# Mutating an antibody Fv against Nectin-4

The target was the Ig-like V-type domain of human Nectin-4: GELETSDVVTVVLGQDAKLPCFYRGDSGEQVGQVAWARVDAGEGAQELALLHSKYGLHVSPAYEGRVEQPPPPRNPLDGSVLLRNAVQADEGEYECRVSTFPAGSFQARLRLR

The starting Fv, numbered sequentially along each chain, was: VH: EVQLVQSGAEVKKPGESLKISCKGSGYTFNPYYIGWVRQMPGKGLEWMGIIWMSDSNTRYSPSFQGQVTISADKSITTAYLQWSSLKASDTAMYYCARIDYLNNKLRMYWGQGTLVTVSS VL: DIVMTQTPLSSPVTLGQPASISCRSSQSLVSFLGNNYLSWLQQRPGQPPRLLIYKASNRASGVPDRFSGSGAGTDFTLKISRVEAEDVGVYYCMQYLQSPGTFGGGTKVEIK

Predicted starting complex, target first:
């Protein structure tokens, strides 16, 4: 399997940014969780959100109220999230990490401008 | 150089309303929230609730849900804490705090406190 | 709600000697990236609180290196290697994994 994302996502200040992360794998593979982090946050990675197939979306304290899933109907292979009300401080590099059963772990990075 | 300046001390009677303020100054371009903290005389600190200044999204600690109202006026970078009907048990020091997570750090800036005294 | 329990309630210390404060949370404070969302604050007499430590062990800007934090999961410790007169006050642990946070009950450090 592999992850579909964009190298660069461009957003207008104050608008929502879609951070794409779509898993492409064999029929029958299941996405267990998707972890989003900001990887250029100075002192290592900053948690954004964890999207768990069973327990749903858990947003880190730094991004509370600002991260959502795309509206229904939802694709179980779609790990994309919306970062609402983008500000200049949000510019940077983000990583999604997808954990699958039975295949394993996949990572992709994108840059938000 | 972020600074928070709170409104002055208040002396009130039970049943009266009150709205106290927390005005921020200094340059800021990152998301942050303002939280209110109660400290009853001789007691510890308790978060009452928080408000994200960007969209006024508000969350209360369970024991304060329905007891106070937290609001903000973004145009003047000011957060408010408001009671519709004060009780003697509301006598306390009230601090505001700005919290942000810039550069993967926790940063906190505190107001000087507002002493509220409620007595008959 | 995450409950934070501090011990001791009071810690009288001779100047220049170490002090150690414990904090226990009712549930793990570890994030999915392995960060421990525990902070320590100091409140000197008559002053607002001040952040000392975040993420269990990182000193905030301007905090002297005699303050150190350690621990993980549910058990955390703040140490002051050599207590100075200016260190008198009440120290609070605070979880910030869930918002709003939760404070411990406080530990008063005083000079005996």
């Amino acid at each position: 399997g592999e992850l579909e994302t964009s190298d660069v996502v461009t957003v207008v200040l104050g608008q929502d940014a879609k951070l794409p992360c779509f898993y492409r794998g064999d029929s029958g593979e299941q996405v267990g969780q998707v972890a989003w982090a900001r990887v250029d946050a100075g002192e290592g990675a900053q948690e954004l959100a964890l999207l768990h197939s069973k327990y749903g979306l858990h947003v880190s304290p730094a991004y509370e109220g600002r991260v959502e899933q795309p509206p229904p109907p939802r694709n179980p292979l779609d790990g994309s999230v919306l970062l609402r009300n983008a500000v200049q401080a949000d510019e940077g590099e983000y990583e999604c990490r997808v954990s699958t059963f039975p295949a394993g772990s996949f990572q992709a990075r994108l840059r938000l401008r | 150089e972020v600074q928070l300046v709170q409104s002055g001390a208040e002396v009130k009677k039970p049943g009266e309303s009150l709205k106290i303020s927390c005005k921020g100054s200094g340059y800021t371009f990152n998301p942050y929230y303002i939280g209110w903290v109660r400290q009853m005389p001789g007691k510890g600190l308790e978060w009452m609730g928080i408000i994200w200044m960007s969209d006024s999204n508000t969350r209360y600690s369970p024991s304060f849900q329905g007891q106070v109202t937290i609001s903000a006026d973004k145009s003047i970078t000011t957060a408010y804490l408001q009671w519709s009907s004060l009780k003697a048990s509301d006598t306390a020091m009230y601090y505001c705090a700005r919290i942000d997570y810039l550069n993967n750090k926790l940063r906190m800036y505190w107001g000087q406190g507002t002493l509220v005294t409620v007595s008959s | 709600d995450i409950v934070m329990t501090q011990t001791p309630l009071s810690s009288p210390v001779t100047l220049g000697q170490p002090a150690s404060i414990s904090c226990r949370s009712s549930q793990s404070l570890v994030s999915f990236l392995g960060n421990n969302y525990l902070s320590w604050l100091q409140q000197r007499p008559g002053q607002p609180p001040r952040l000392l430590i975040y993420k269990a062990s990182n000193r905030a800007s301007g905090v002297p290196d005699r303050f150190s934090g350690s621990g993980a999961g549910t058990d955390f410790t703040l140490k002051i290697s050599r207590v100075e007169a200016e260190d008198v006050g009440v120290y609070y642990c605070m979880q910030y994994l869930q918002s709003p946070g939760t404070f411990g009950g406080g530990t008063k450090v005083e000079i005996k």

All structures, and every verdict on binding, were computed rather than measured.

## 1. Heavy W52L

Heavy Trp52, in CDR-H2, rested against Glu64 in a target loop. Taken alone, W52L was predicted to tighten binding, and the variant became the current lead. The leucine met target Arg66, heavy Tyr33 engaged target Glu64, and heavy Asp55 paired with target Arg84, although light Ser99 lost its hydrogen bond to Glu64. A smaller hydrophobic side chain probably let its neighbours settle closer.

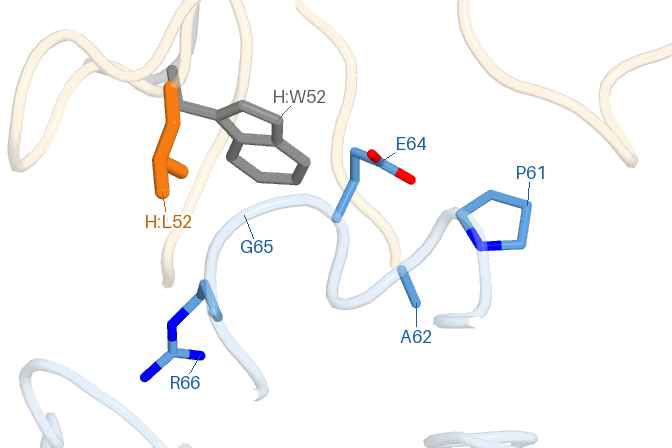
Heavy W52L beside target Glu64, Gly65 and Arg66, with the old side chain gray, the new one orange and target residues blue. These views use one predicted model apiece and draw its polar contacts as dashes; the text goes by what most predictions agree on, which may be fewer bonds.

## 2. Heavy D55E

This step lengthened heavy Asp55, the CDR-H2 salt-bridge partner of target Arg84. Predicted affinity came out about level, and the current lead stayed. Glutamate kept the bridge and hydrogen-bonded to target Asn85, but heavy Asn104 let go of target Ala41, so gains and losses may have cancelled.

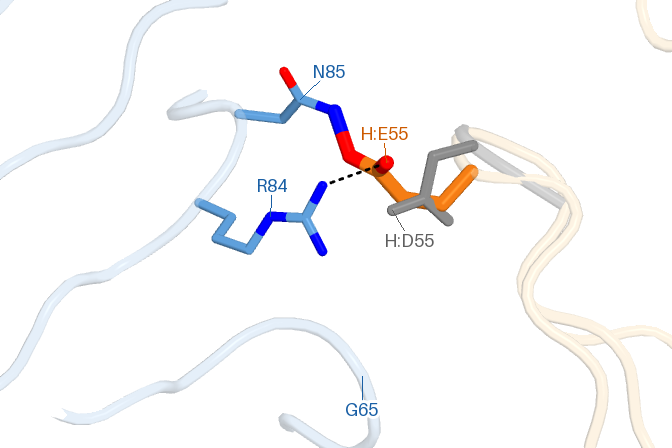
Heavy D55E with target Gly65, Arg84 and Asn85.

## 3. Heavy P31N

Heavy Pro31, in CDR-H1, lay against target Arg66 and Val87. When P31N was introduced into the current lead, modelled binding declined. Asparagine kept both contacts and added hydrogen bonding to target Asn85, while contacts elsewhere came and went. The new bonds perhaps failed to repay the cost of desolvating an amide.

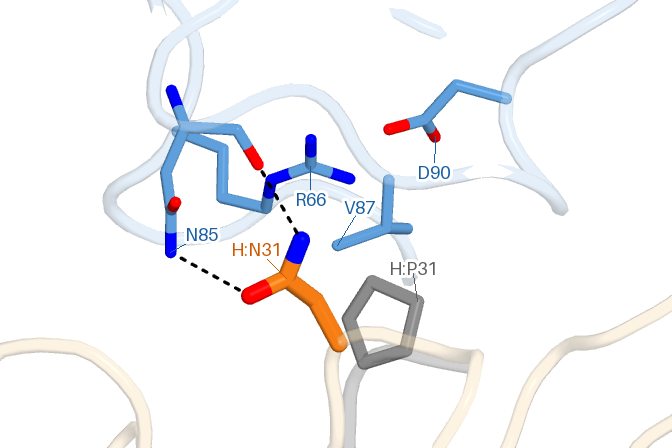
Heavy P31N with target Arg66, Asn85 and Val87.

## 4. Light S31D

Light Ser31, in CDR-L1, hydrogen-bonded to Glu47 on a target strand. With S31D included, the binder was expected to fall far short of the current lead. No reliable pose emerged, but the likely trouble was a carboxylate replacing a hydrogen-bond donor right beside another carboxylate.

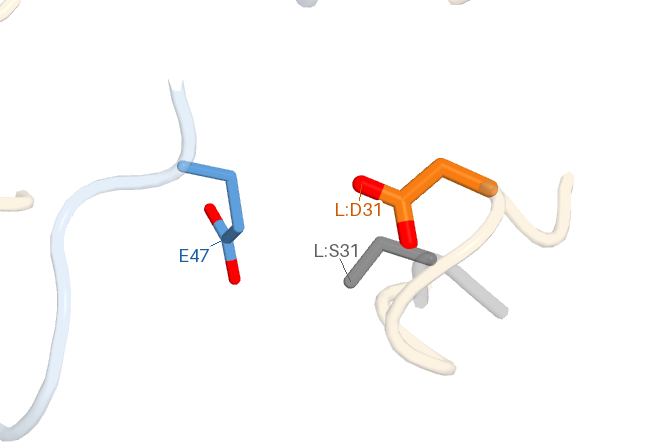
Light S31D with target Glu47.

## 5. Light N35K

Light Asn35, also in CDR-L1, was another hydrogen-bond partner of target Glu47. In computed binding, the N35K variant was essentially unchanged, and it was not kept. Lysine bonded to the backbone of target Ala45 instead of pairing with the glutamate, apparently trading one polar contact for another.

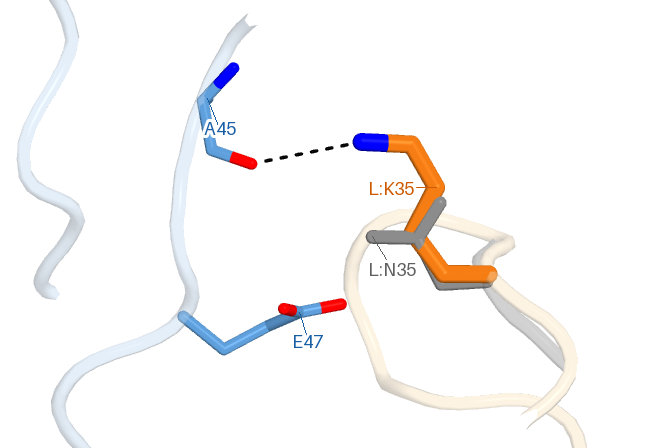
Light N35K with target Ala45 and Glu47.

## 6. Heavy K105G

Heavy Lys105, in CDR-H3, formed a salt bridge with Glu43 in a target loop. The predicted consequence of K105G was weaker binding. Glycine made no lasting contact, and gains nearby did not compensate. Losing the charge pair was the probable cause, perhaps along with a floppier CDR.

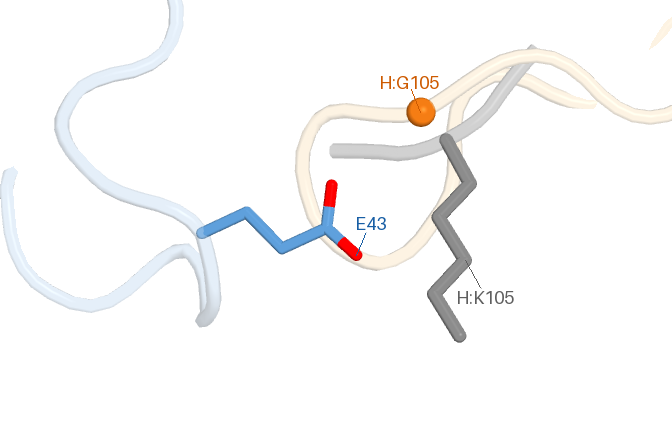
Heavy K105G with target Glu43.

## 7. Heavy L52K

Heavy Leu52 leaned on target Arg66. On its own, L52K was predicted to bind less tightly than the current lead. The Fv adopted another pose, with the lysine bridging to target Asp26 and Glu29. A positive charge was plausibly unwelcome beside the arginine at the original site.

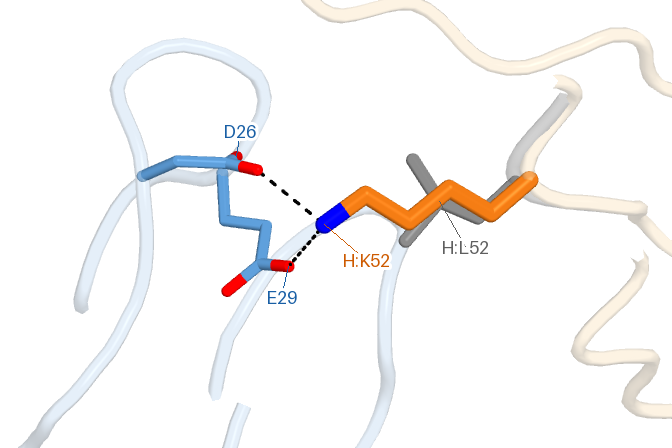
Heavy L52K with target Asp26 and Glu29, the old binder laid onto the new pose.

## 8. Light S99K

Light Ser99, in CDR-L3, still touched target Glu64. The S99K variant showed a large loss of predicted affinity. The complex could not be modelled with confidence, so no contacts explained it. Despite the attractive charge, there may have been no room for lysine.

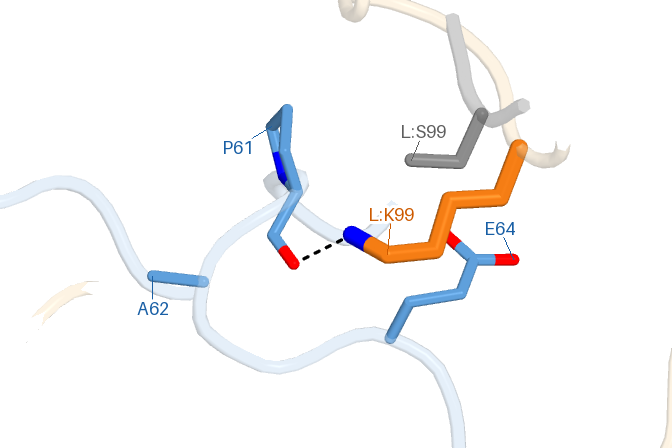
Light S99K with target Pro61, Ala62 and Glu64.

## 9. Light Y54H

Light Tyr54, a framework residue, only grazed target Glu43. When Y54H went into the current lead, modelled binding held steady, and the mutation was set aside. Histidine found no consistent partner, suggesting that this peripheral position contributed little.

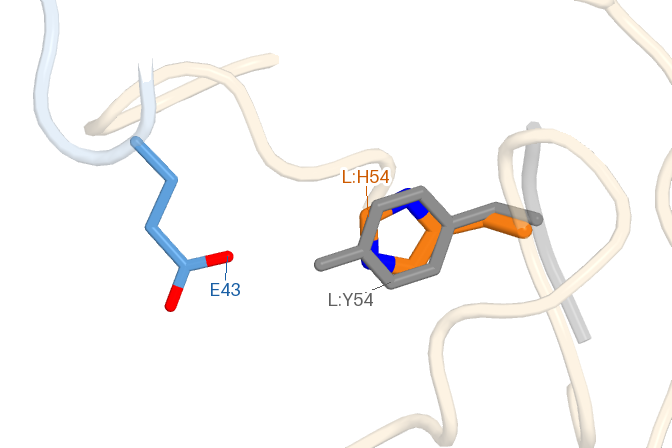
Light Y54H with target Glu43.

## 10. Heavy P31F

This step put an aromatic ring where heavy Pro31 met target Arg66 and Val87. Carrying P31F, the binder was expected to underperform the current lead. It docked differently, with the phenylalanine against a target patch including Gln33, Arg97 and Val98. The ring may have been hard to accommodate at the original site in this background.

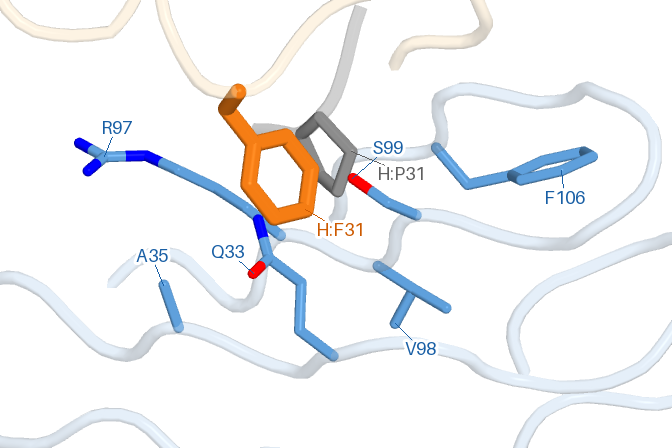
Heavy P31F with target Gln33, Ala35, Arg97, Val98 and Ser99, the old binder superposed on the new pose.

## 11. Heavy N57Y

Heavy Asn57, in CDR-H2, scarcely reached target Gly65. In predicted binding, the N57Y variant was improved, and the mutation joined heavy W52L in the current lead. Tyrosine lay across target Glu64 and Gly65 and hydrogen-bonded to the glutamate. Glycine leaves the backbone exposed, which likely suited a flat ring with a polar tip.

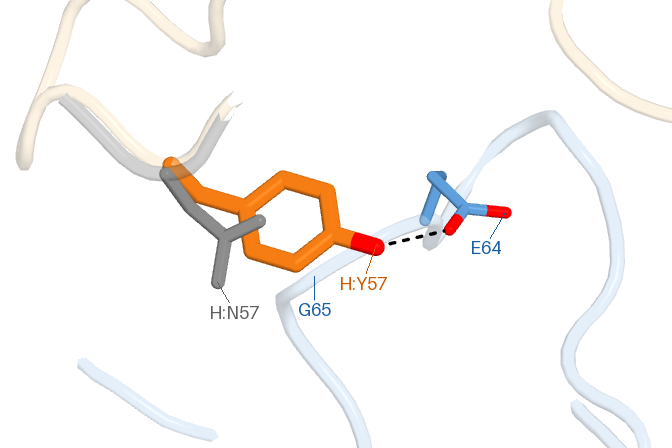
Heavy N57Y with target Glu64 and Gly65.

## 12. Heavy Y33F

Heavy Tyr33, in CDR-H1, pressed against target Glu64 and hydrogen-bonded to its backbone. The computed consequence of Y33F was greatly weakened binding. The pose changed, leaving the phenylalanine by target Ala103 and Gly104. Since only a hydroxyl had been removed, its hydrogen bond looked like an anchor for the original arrangement.

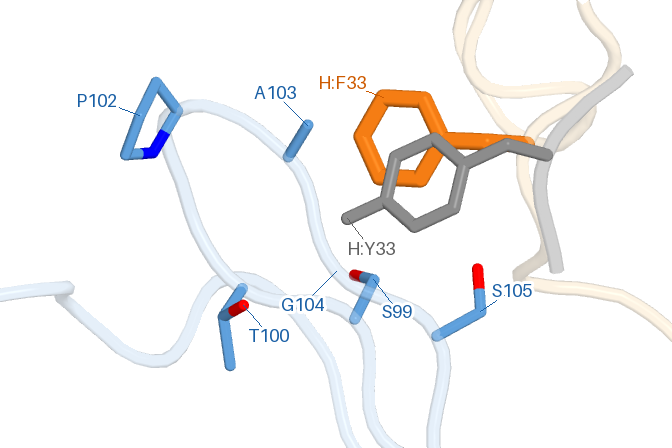
Heavy Y33F with target Ala103, Gly104 and Ser105, the old binder laid onto the new pose.

## 13. Light L33R

Light Leu33, in CDR-L1, nestled against target Ala45 and Glu47. By itself, L33R was predicted to loosen binding relative to the current lead. The Fv shifted, placing the arginine against target Asp26 and near the like charge of target Arg24. The original niche presumably preferred a compact, nonpolar side chain.

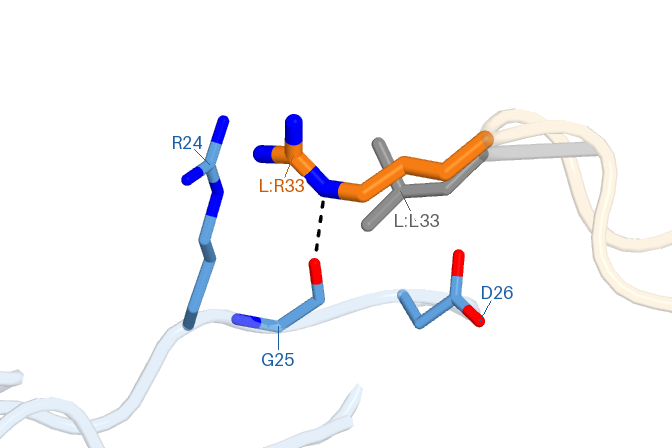
Light L33R with target Arg24, Gly25 and Asp26, the old binder superposed on the new pose.

## 14. Heavy N104S

Heavy Asn104, in CDR-H3, touched target Ala41 and Gln46 and hydrogen-bonded along the loop backbone between them. N104S gave roughly equal predicted affinity and was not carried forward. Serine merely rested on target Glu43, but heavy Asn103 gained backbone hydrogen bonds to target Gly42 and Glu43, which may have made up the difference.

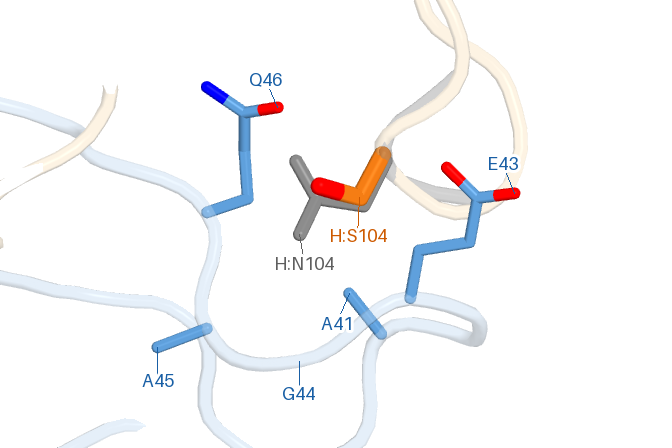
Heavy N104S with target Ala41, Glu43, Gly44, Ala45 and Gln46.

## 15. Heavy D55N

Heavy Asp55 still formed its salt bridge with target Arg84. When D55N was introduced, modelled binding improved, and this variant became the current lead. Asparagine exchanged the bridge for a hydrogen bond to the backbone of target Gly65, while heavy Leu52 and light Leu33 broadened their contacts. Unlike aspartate or glutamate, the amide could donate a hydrogen bond, and it was probably cheaper to bury.

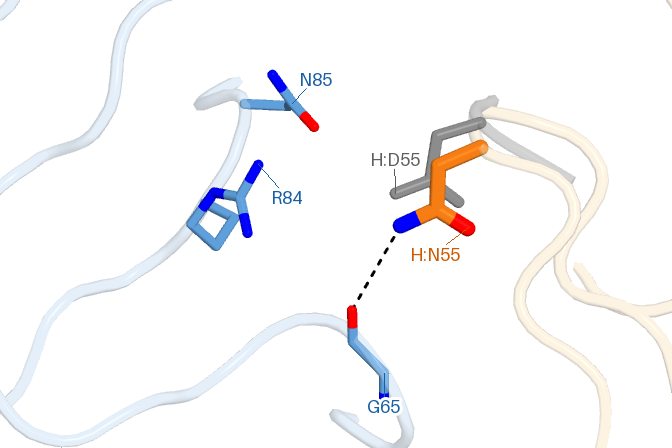
Heavy D55N with target Gly65, Arg84 and Asn85.

## 16. Heavy P31F

Heavy Pro31 still sat against target Arg66 and Val87, but the current lead now included heavy N57Y and D55N. With P31F added, the binder was expected to track it closely, and proline stayed. This time the ring kept both partners and also reached target Asn85. The revised CDR-H2 may have held the pose firmly enough to tolerate the bulk.

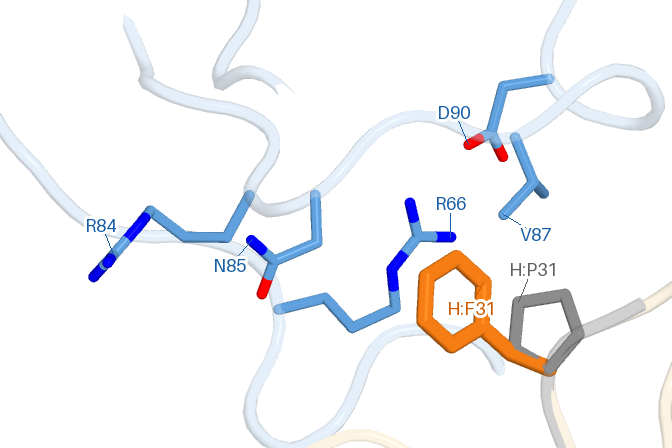
Heavy P31F with target Arg66, Asn85 and Val87.

## 17. Heavy N30D

Heavy Asn30, in CDR-H1, just brushed Ala89 in a helical stretch of the target. The predicted consequence of N30D was preserved binding, and the current lead stood. Aspartate made fuller contact with that alanine, but a methyl group offered its charge no partner, so there was probably little to gain.

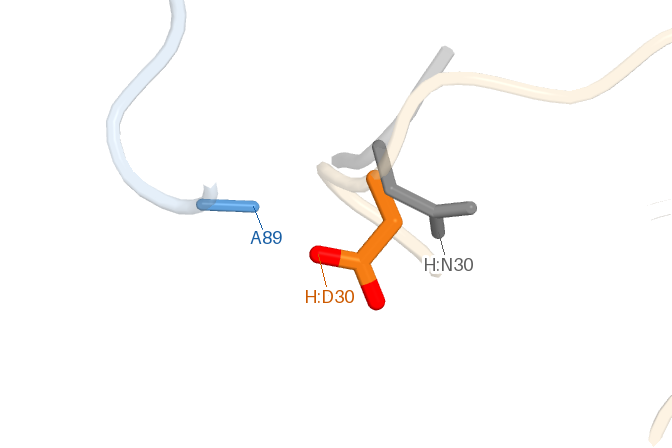
Heavy N30D with target Ala89.

## The resulting design

The best design of the series carried heavy W52L, N57Y and D55N, and its predicted binding was far better than that of the starting Fv.

Its sequence was: VH: EVQLVQSGAEVKKPGESLKISCKGSGYTFNPYYIGWVRQMPGKGLEWMGIILMSNSYTRYSPSFQGQVTISADKSITTAYLQWSSLKASDTAMYYCARIDYLNNKLRMYWGQGTLVTVSS VL: DIVMTQTPLSSPVTLGQPASISCRSSQSLVSFLGNNYLSWLQQRPGQPPRLLIYKASNRASGVPDRFSGSGAGTDFTLKISRVEAEDVGVYYCMQYLQSPGTFGGGTKVEIK

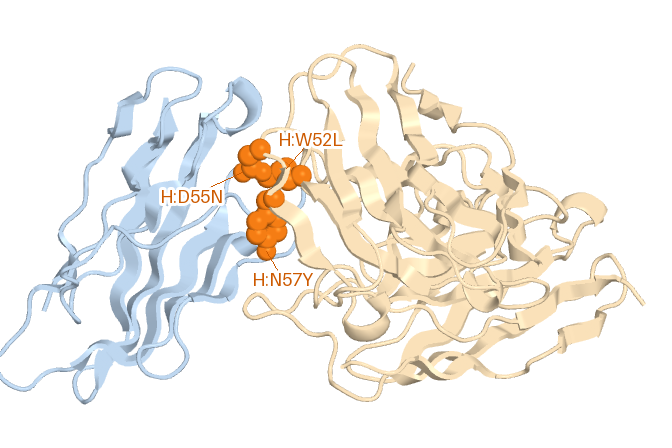
The whole final complex, with the target pale blue, the binder pale orange and side chains that differ from the start as orange spheres.

## What Nectin-4 asked of a binder

The predictions favored a close, largely neutral fit around the target loop from Pro61 to Arg66. That meant a hydroxyl-bearing ring at heavy 33, a modest hydrophobe at heavy 52, an amide at heavy 55 and a tyrosine at heavy 57. Heavy Arg59 supplied the countercharge to target Glu64, and heavy Tyr101 covered target Pro61 and Ala62, although neither was varied.

Around target Glu47, the favored design offered hydrogen-bond donors at light Ser31, Asn35 and Tyr37, flanked by nonpolar light Phe32 and Leu33. The predictions also preferred lysine to glycine at heavy 105, near target Glu43, and the small serine to lysine at light 99. Heavy 30 and 104 and light 35 and 54 each tolerated the one substitution tried.

The predictions argued most strongly against an acid at light 31, lysine at light 99 and removing the hydroxyl of heavy Tyr33. They also disfavored positive charges at heavy 52 and light 33, and neither replacement for heavy Pro31 improved on it. Although the site was rich in glutamates, the predicted gains came from uncharged side chains that suited its shape and exposed backbone.